Designing a nanobody against a Burkholderiales DUF3297 family protein

The surface this nanobody covers on its target, a DUF3297 family protein from Burkholderiales, is built mostly from strands and loops, with a little helix. It combines a largely hydrophobic patch, several acidic side chains and a stretch containing proline, glycine and lysine. None of these binders has been made or tested, so all structures and binding outcomes are predictions.

Target sequence: MNDTTPATPPTERPALPDRLSTDPRSPYHVAAVFEHAIGIRLNGKERFDVEEYCLSEGWVKVPSGKTLDRKGQPLLIQLKGKVEAFYR

Starting nanobody: QVQLQESGGGLVQAGGSLRLSCAASGSDFYIERMGWYRQAPGKQRELVAVIRSGGTDYADSVKGRFTISRDNAKNTVYLQMDSLRPEDTAVYYCNAKLRGISRQDYWGQGTQVTVSS

Numbering is sequential along each chain rather than by an antibody scheme. At the start, binder I101 in CDR3 nestles among target L20, T22, F34, I38, I40 and V50 through Y53, sharing a backbone hydrogen bond with V50. Binder R99 forms a salt bridge with target E51, and CDR1 reaches the target through binder D28 and Y30. Each design is compared with its parent sequence, the best one so far.

1. Following F29S in CDR1, the complex shows essentially unchanged predicted binding. The phenylalanine has no consistent partner, and serine only grazes target F48, while binder Q1 loses its contact with that residue. The ring seems dispensable, but the substitution is not kept.

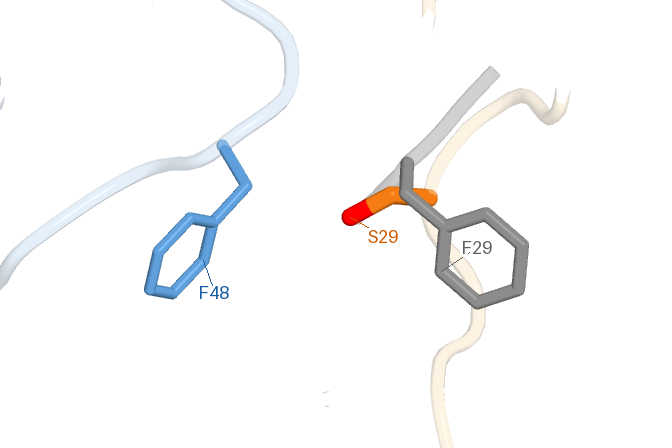
F29S near target F48, with the old side chain gray, the new one orange and the target blue. The close-ups each come from a single predicted structure, whose polar contacts are dashed; the text follows the consensus of the predictions, so the two can differ.

2. The Y30G variant is predicted to bind about as well as the parent sequence, which stays. Glycine gives up the tyrosine's contacts with target P63, G65 and K66, and binder Q1 leaves target F48. Binder F29 now rests against target D49, which may compensate.

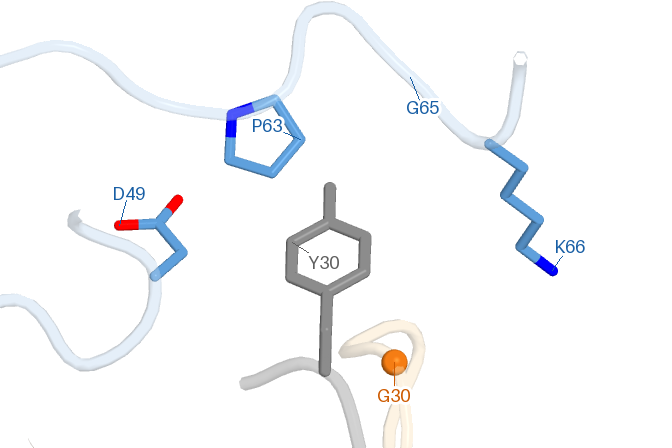
Y30G with target D49, P63, G65 and K66.

3. There is reason to expect that D28T makes binding neither stronger nor weaker. It removes a negative charge close to target D49 but also loses the backbone hydrogen bond to it, while binder F29 meets target K66. These effects may cancel, and the parent sequence stands.

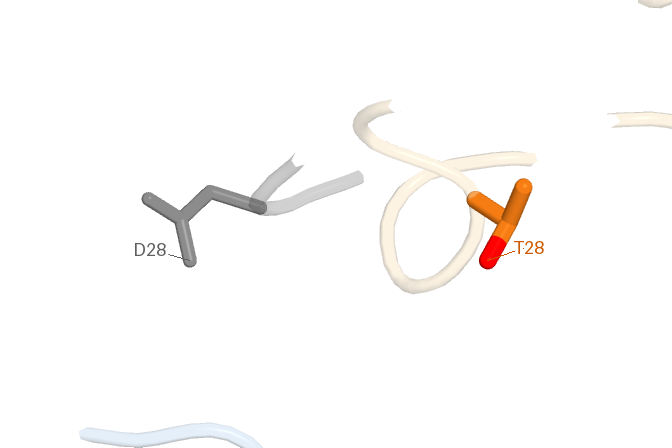
D28T, with the old binder laid onto the new pose and no target residue close enough to draw.

4. The likely effect of Y30L is that binding gets stronger. Leucine keeps the contacts with target P63 and K66 and trades G65 for P74. A branched aliphatic side chain plausibly fits against the two proline rings better than tyrosine does. Y30L is carried forward.

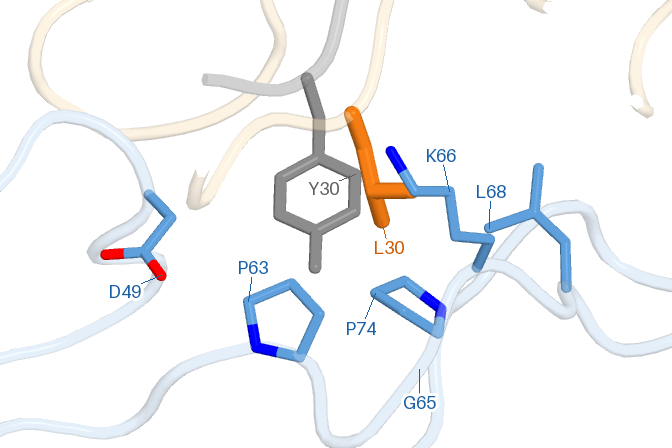
Y30L with target P63, G65, K66, P74 and their neighbours.

5. Swapped into the parent sequence, S102T boosts predicted binding and is kept. This CDR3 serine hydrogen-bonds to the backbone of target I38, whereas threonine lies against target F48. Its extra methyl group may suit these hydrophobic surroundings. Binder R99 also gains a hydrogen bond to target Q73.

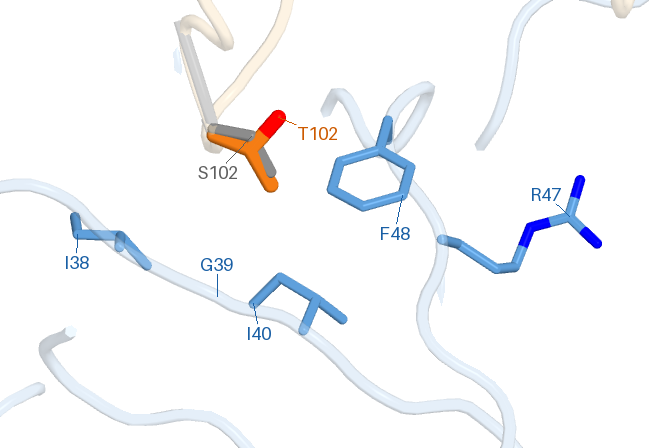
S102T with target I38, G39, I40, R47 and F48.

6. Following D105E in CDR3, modelled binding is about the same. Neither acid makes a lasting contact with the target, so the longer side chain has nothing obvious to gain. The parent sequence keeps aspartate.

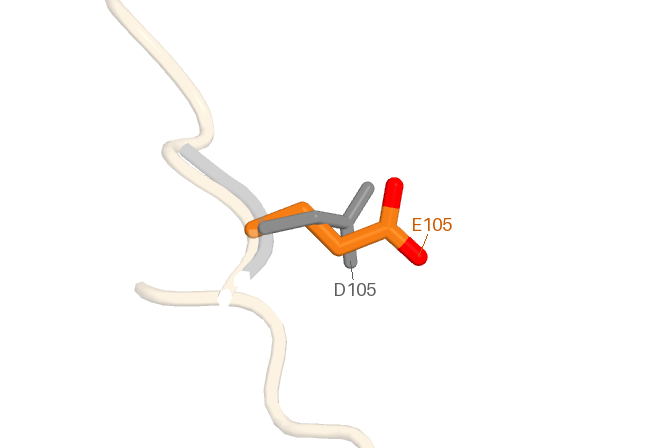
D105E, with no target residue close enough to draw.

7. The L98Y/T102A variant is a weaker predicted binder than the parent sequence and is dropped. In CDR3, tyrosine loses the leucine's light touch on target F48. Alanine still contacts F48, and binder F29 picks up target F48 and D49. The contacts do not clearly explain the decline, and neither substitution can be blamed alone.

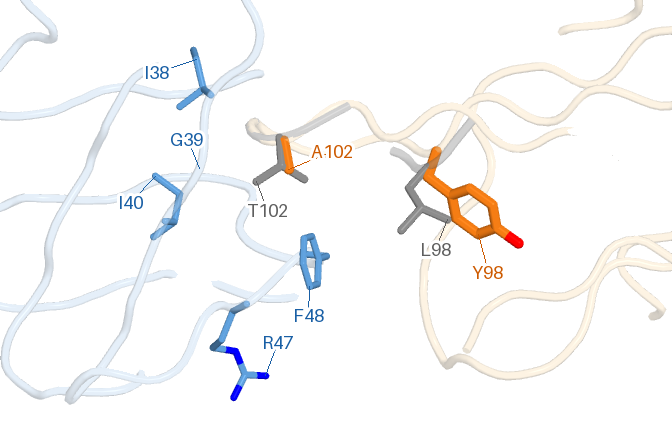
L98Y/T102A with target I38, G39, I40, R47 and F48.

8. There is reason to expect that L98V/R99H weakens binding, so it is not kept. Histidine still meets target E51 and P74, but a hydrogen bond replaces the E51 salt bridge and the bond to Q73 disappears. Valine loses touch with target F48, and binder I101 with target I40. New contacts from binder L30 and G100 apparently do not make up for this.

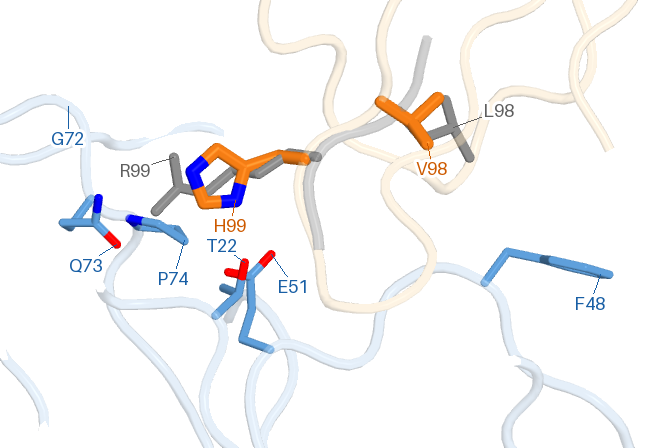
L98V/R99H with target T22, F48, E51, G72, Q73 and P74.

9. The predicted effect of R99I is that binding gets much weaker, and it is rejected. Arginine pairs with target E51, hydrogen-bonds to Q73 and lies along P74. The variant cannot be placed reliably on the target, plausibly because isoleucine lacks both the reach and the polar tip for those interactions.

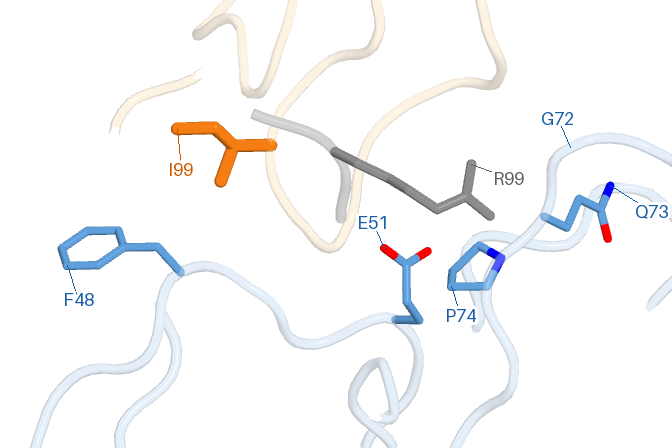
R99I with target F48, E51, G72, Q73 and P74.

10. Swapped into the parent sequence, G100P severely impairs predicted binding and is discarded. This CDR3 glycine only skims target T22, V50 and E51, yet with proline no dependable binding geometry emerges. Proline restricts the backbone and removes its amide hydrogen, which may disrupt the loop between binder R99 and I101.

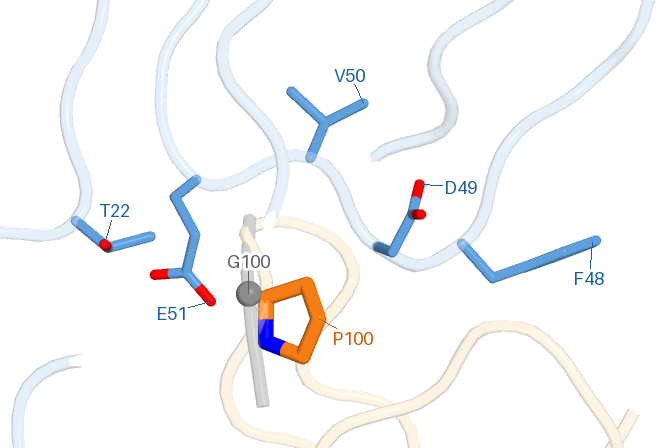
G100P with target T22, F48, D49, V50 and E51.

11. Following F29S/D105E, the complex shows improved predicted binding, and both substitutions are carried forward. Serine brushes target D49 where phenylalanine has no steady partner, and binder position 105 still makes no lasting contact. Each substitution is neutral alone in an earlier parent sequence, and the contacts do not explain their joint benefit.

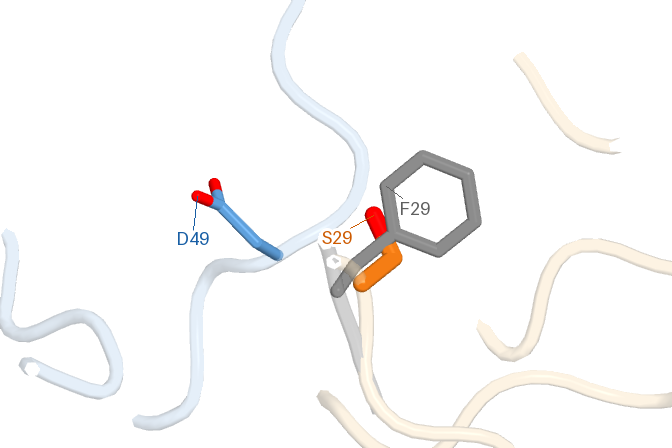
F29S with target D49.

12. The D28T/T102S variant is predicted to be a far weaker binder than the parent sequence, which stays. In that parent, binder T102 sits against target I38, I40 and F48, while serine only just reaches I38 and F48. Binder position 28 loses a faint contact with target K66, and binder L30 leaves target P63, K66 and P74 for D49. Both loops are disturbed, so either substitution could contribute.

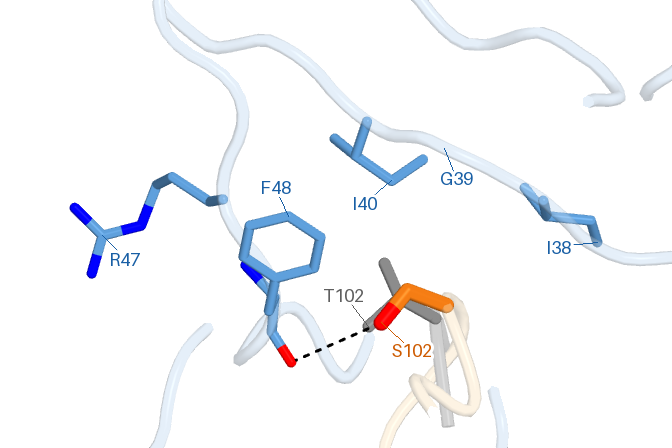
T102S with target I38, G39, I40, R47 and F48.

13. There is reason to expect that D28Q/L98V makes binding weaker, and it is set aside. Valine grazes target F48 much as leucine does, but glutamine loses the aspartate's touch on target K66. Binder L30 lets go of target K66 and P74, and binder T102 exchanges packing against target F48 for a hydrogen bond to its backbone. The cost may lie in these indirect shifts.

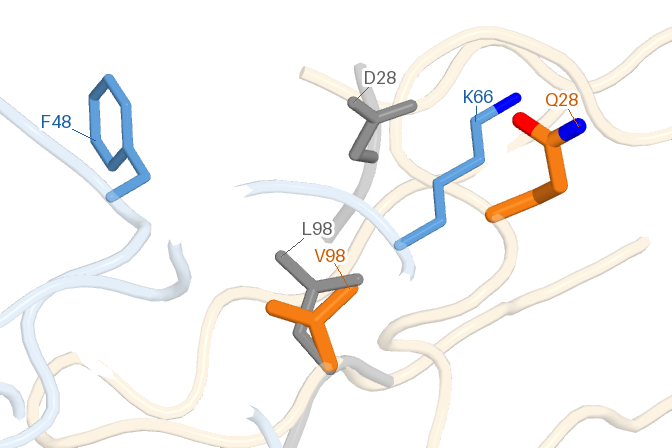
D28Q/L98V with target F48 and K66, the old binder laid onto the new pose.

14. The expected effect of L30G/E32K in CDR1 is that binding gets much weaker, so neither substitution is kept. Glycine loses the leucine's contacts with target P63, K66 and P74, while binder position 32 has no steady partner with either charge. Lost packing is a tempting explanation, but glycine is tolerated in place of tyrosine in design 2, and the charge reversal is not tested alone.

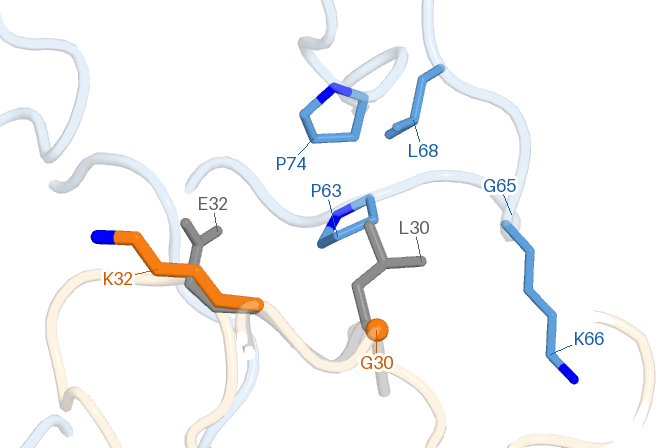
L30G/E32K with target P63, G65, K66, L68 and P74.

15. Swapped into the parent sequence, D28Q/R99M impairs computed binding and is dropped. Methionine lightly touches target F48, E51 and G72, without arginine's salt bridge or its hydrogen bond to Q73. Glutamine again loses target K66. Binder G100 and T102 gain hydrogen bonds to target E51 and F48 respectively, apparently too little to compensate.

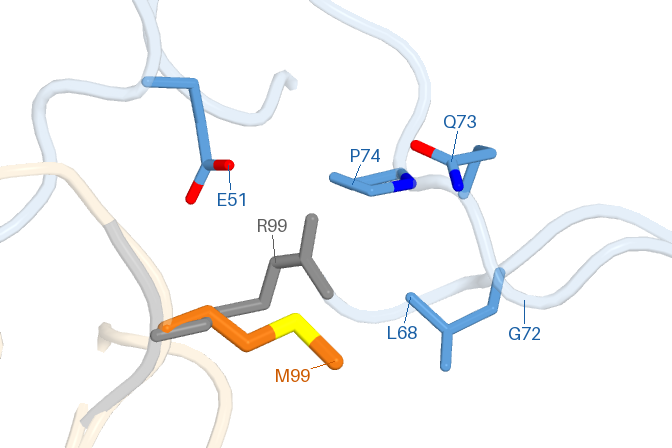
R99M with target E51, L68, G72, Q73 and P74.

16. Following T102R, predicted binding is greatly impaired, and threonine stays. Threonine fits against target I38, I40 and F48, whereas the arginine variant yields no trustworthy arrangement of the complex. A long, charged side chain is probably too large here, and nearby target R47 and R88 may repel it.

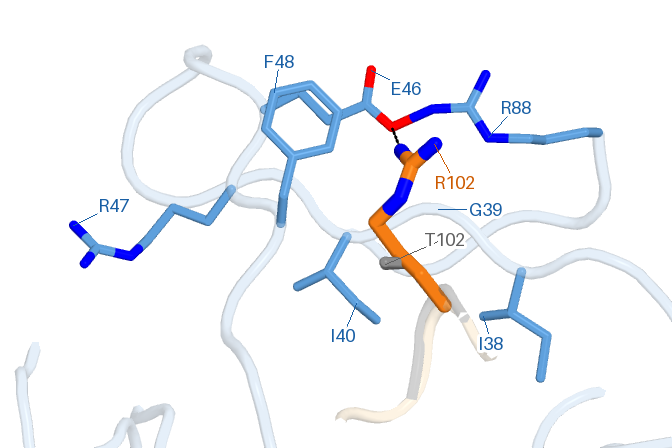
T102R with target I38, I40, R47, F48, R88 and their neighbours.

17. The D28V variant is a weaker predicted binder than the parent sequence and is not kept. Valine loses the slight contact with target K66, binder L30 slips off target K66 and P74, and binder T102 off target F48. Aspartate may help position CDR1 once leucine occupies position 30, which would also fit the neutral result for D28T alongside Y30.

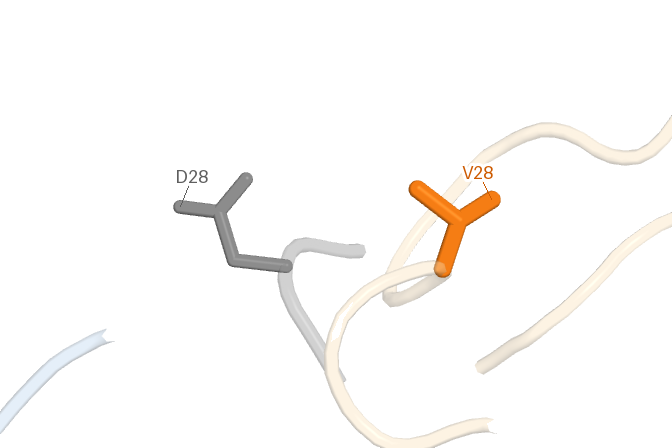
D28V, with the old binder laid onto the new pose and no target residue close enough to draw.

The best overall is design 11, which carries F29S/Y30L/S102T/D105E. It is predicted to bind far better than the starting nanobody, although confidence in its modelled interface is only moderate.

Final nanobody: QVQLQESGGGLVQAGGSLRLSCAASGSDSLIERMGWYRQAPGKQRELVAVIRSGGTDYADSVKGRFTISRDNAKNTVYLQMDSLRPEDTAVYYCNAKLRGITRQEYWGQGTQVTVSS

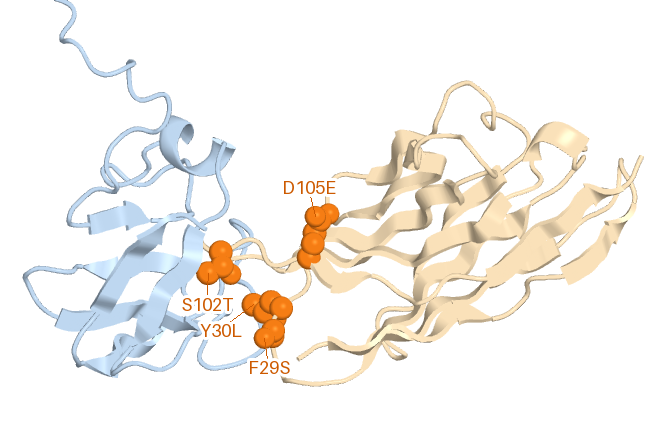
The final complex, with the target pale blue, the binder pale orange and side chains that differ from the start as orange spheres.

Against this target, the predictions favor an interface led by CDR3. Binder I101 occupies the hydrophobic patch and bonds to the backbone of target V50, though it is never varied. Binder position 99 does best as arginine, which reaches target E51 and Q73, and position 100 prefers glycine to proline. At binder position 102, a small branched threonine suits target I38, I40 and F48. Around this core, binder R103 leans on target F34, and binder Q1 and Q104 on target F48.

In CDR1, the predictions favor leucine at position 30, against target P63, K66 and P74, with binder D28 retained. Binder S29 and E105 help as a pair despite making little contact. The substitutions to avoid are those that remove the salt bridge at binder position 99, put proline at 100 or a bulky positive side chain at 102, or pull L30 away from the target's prolines.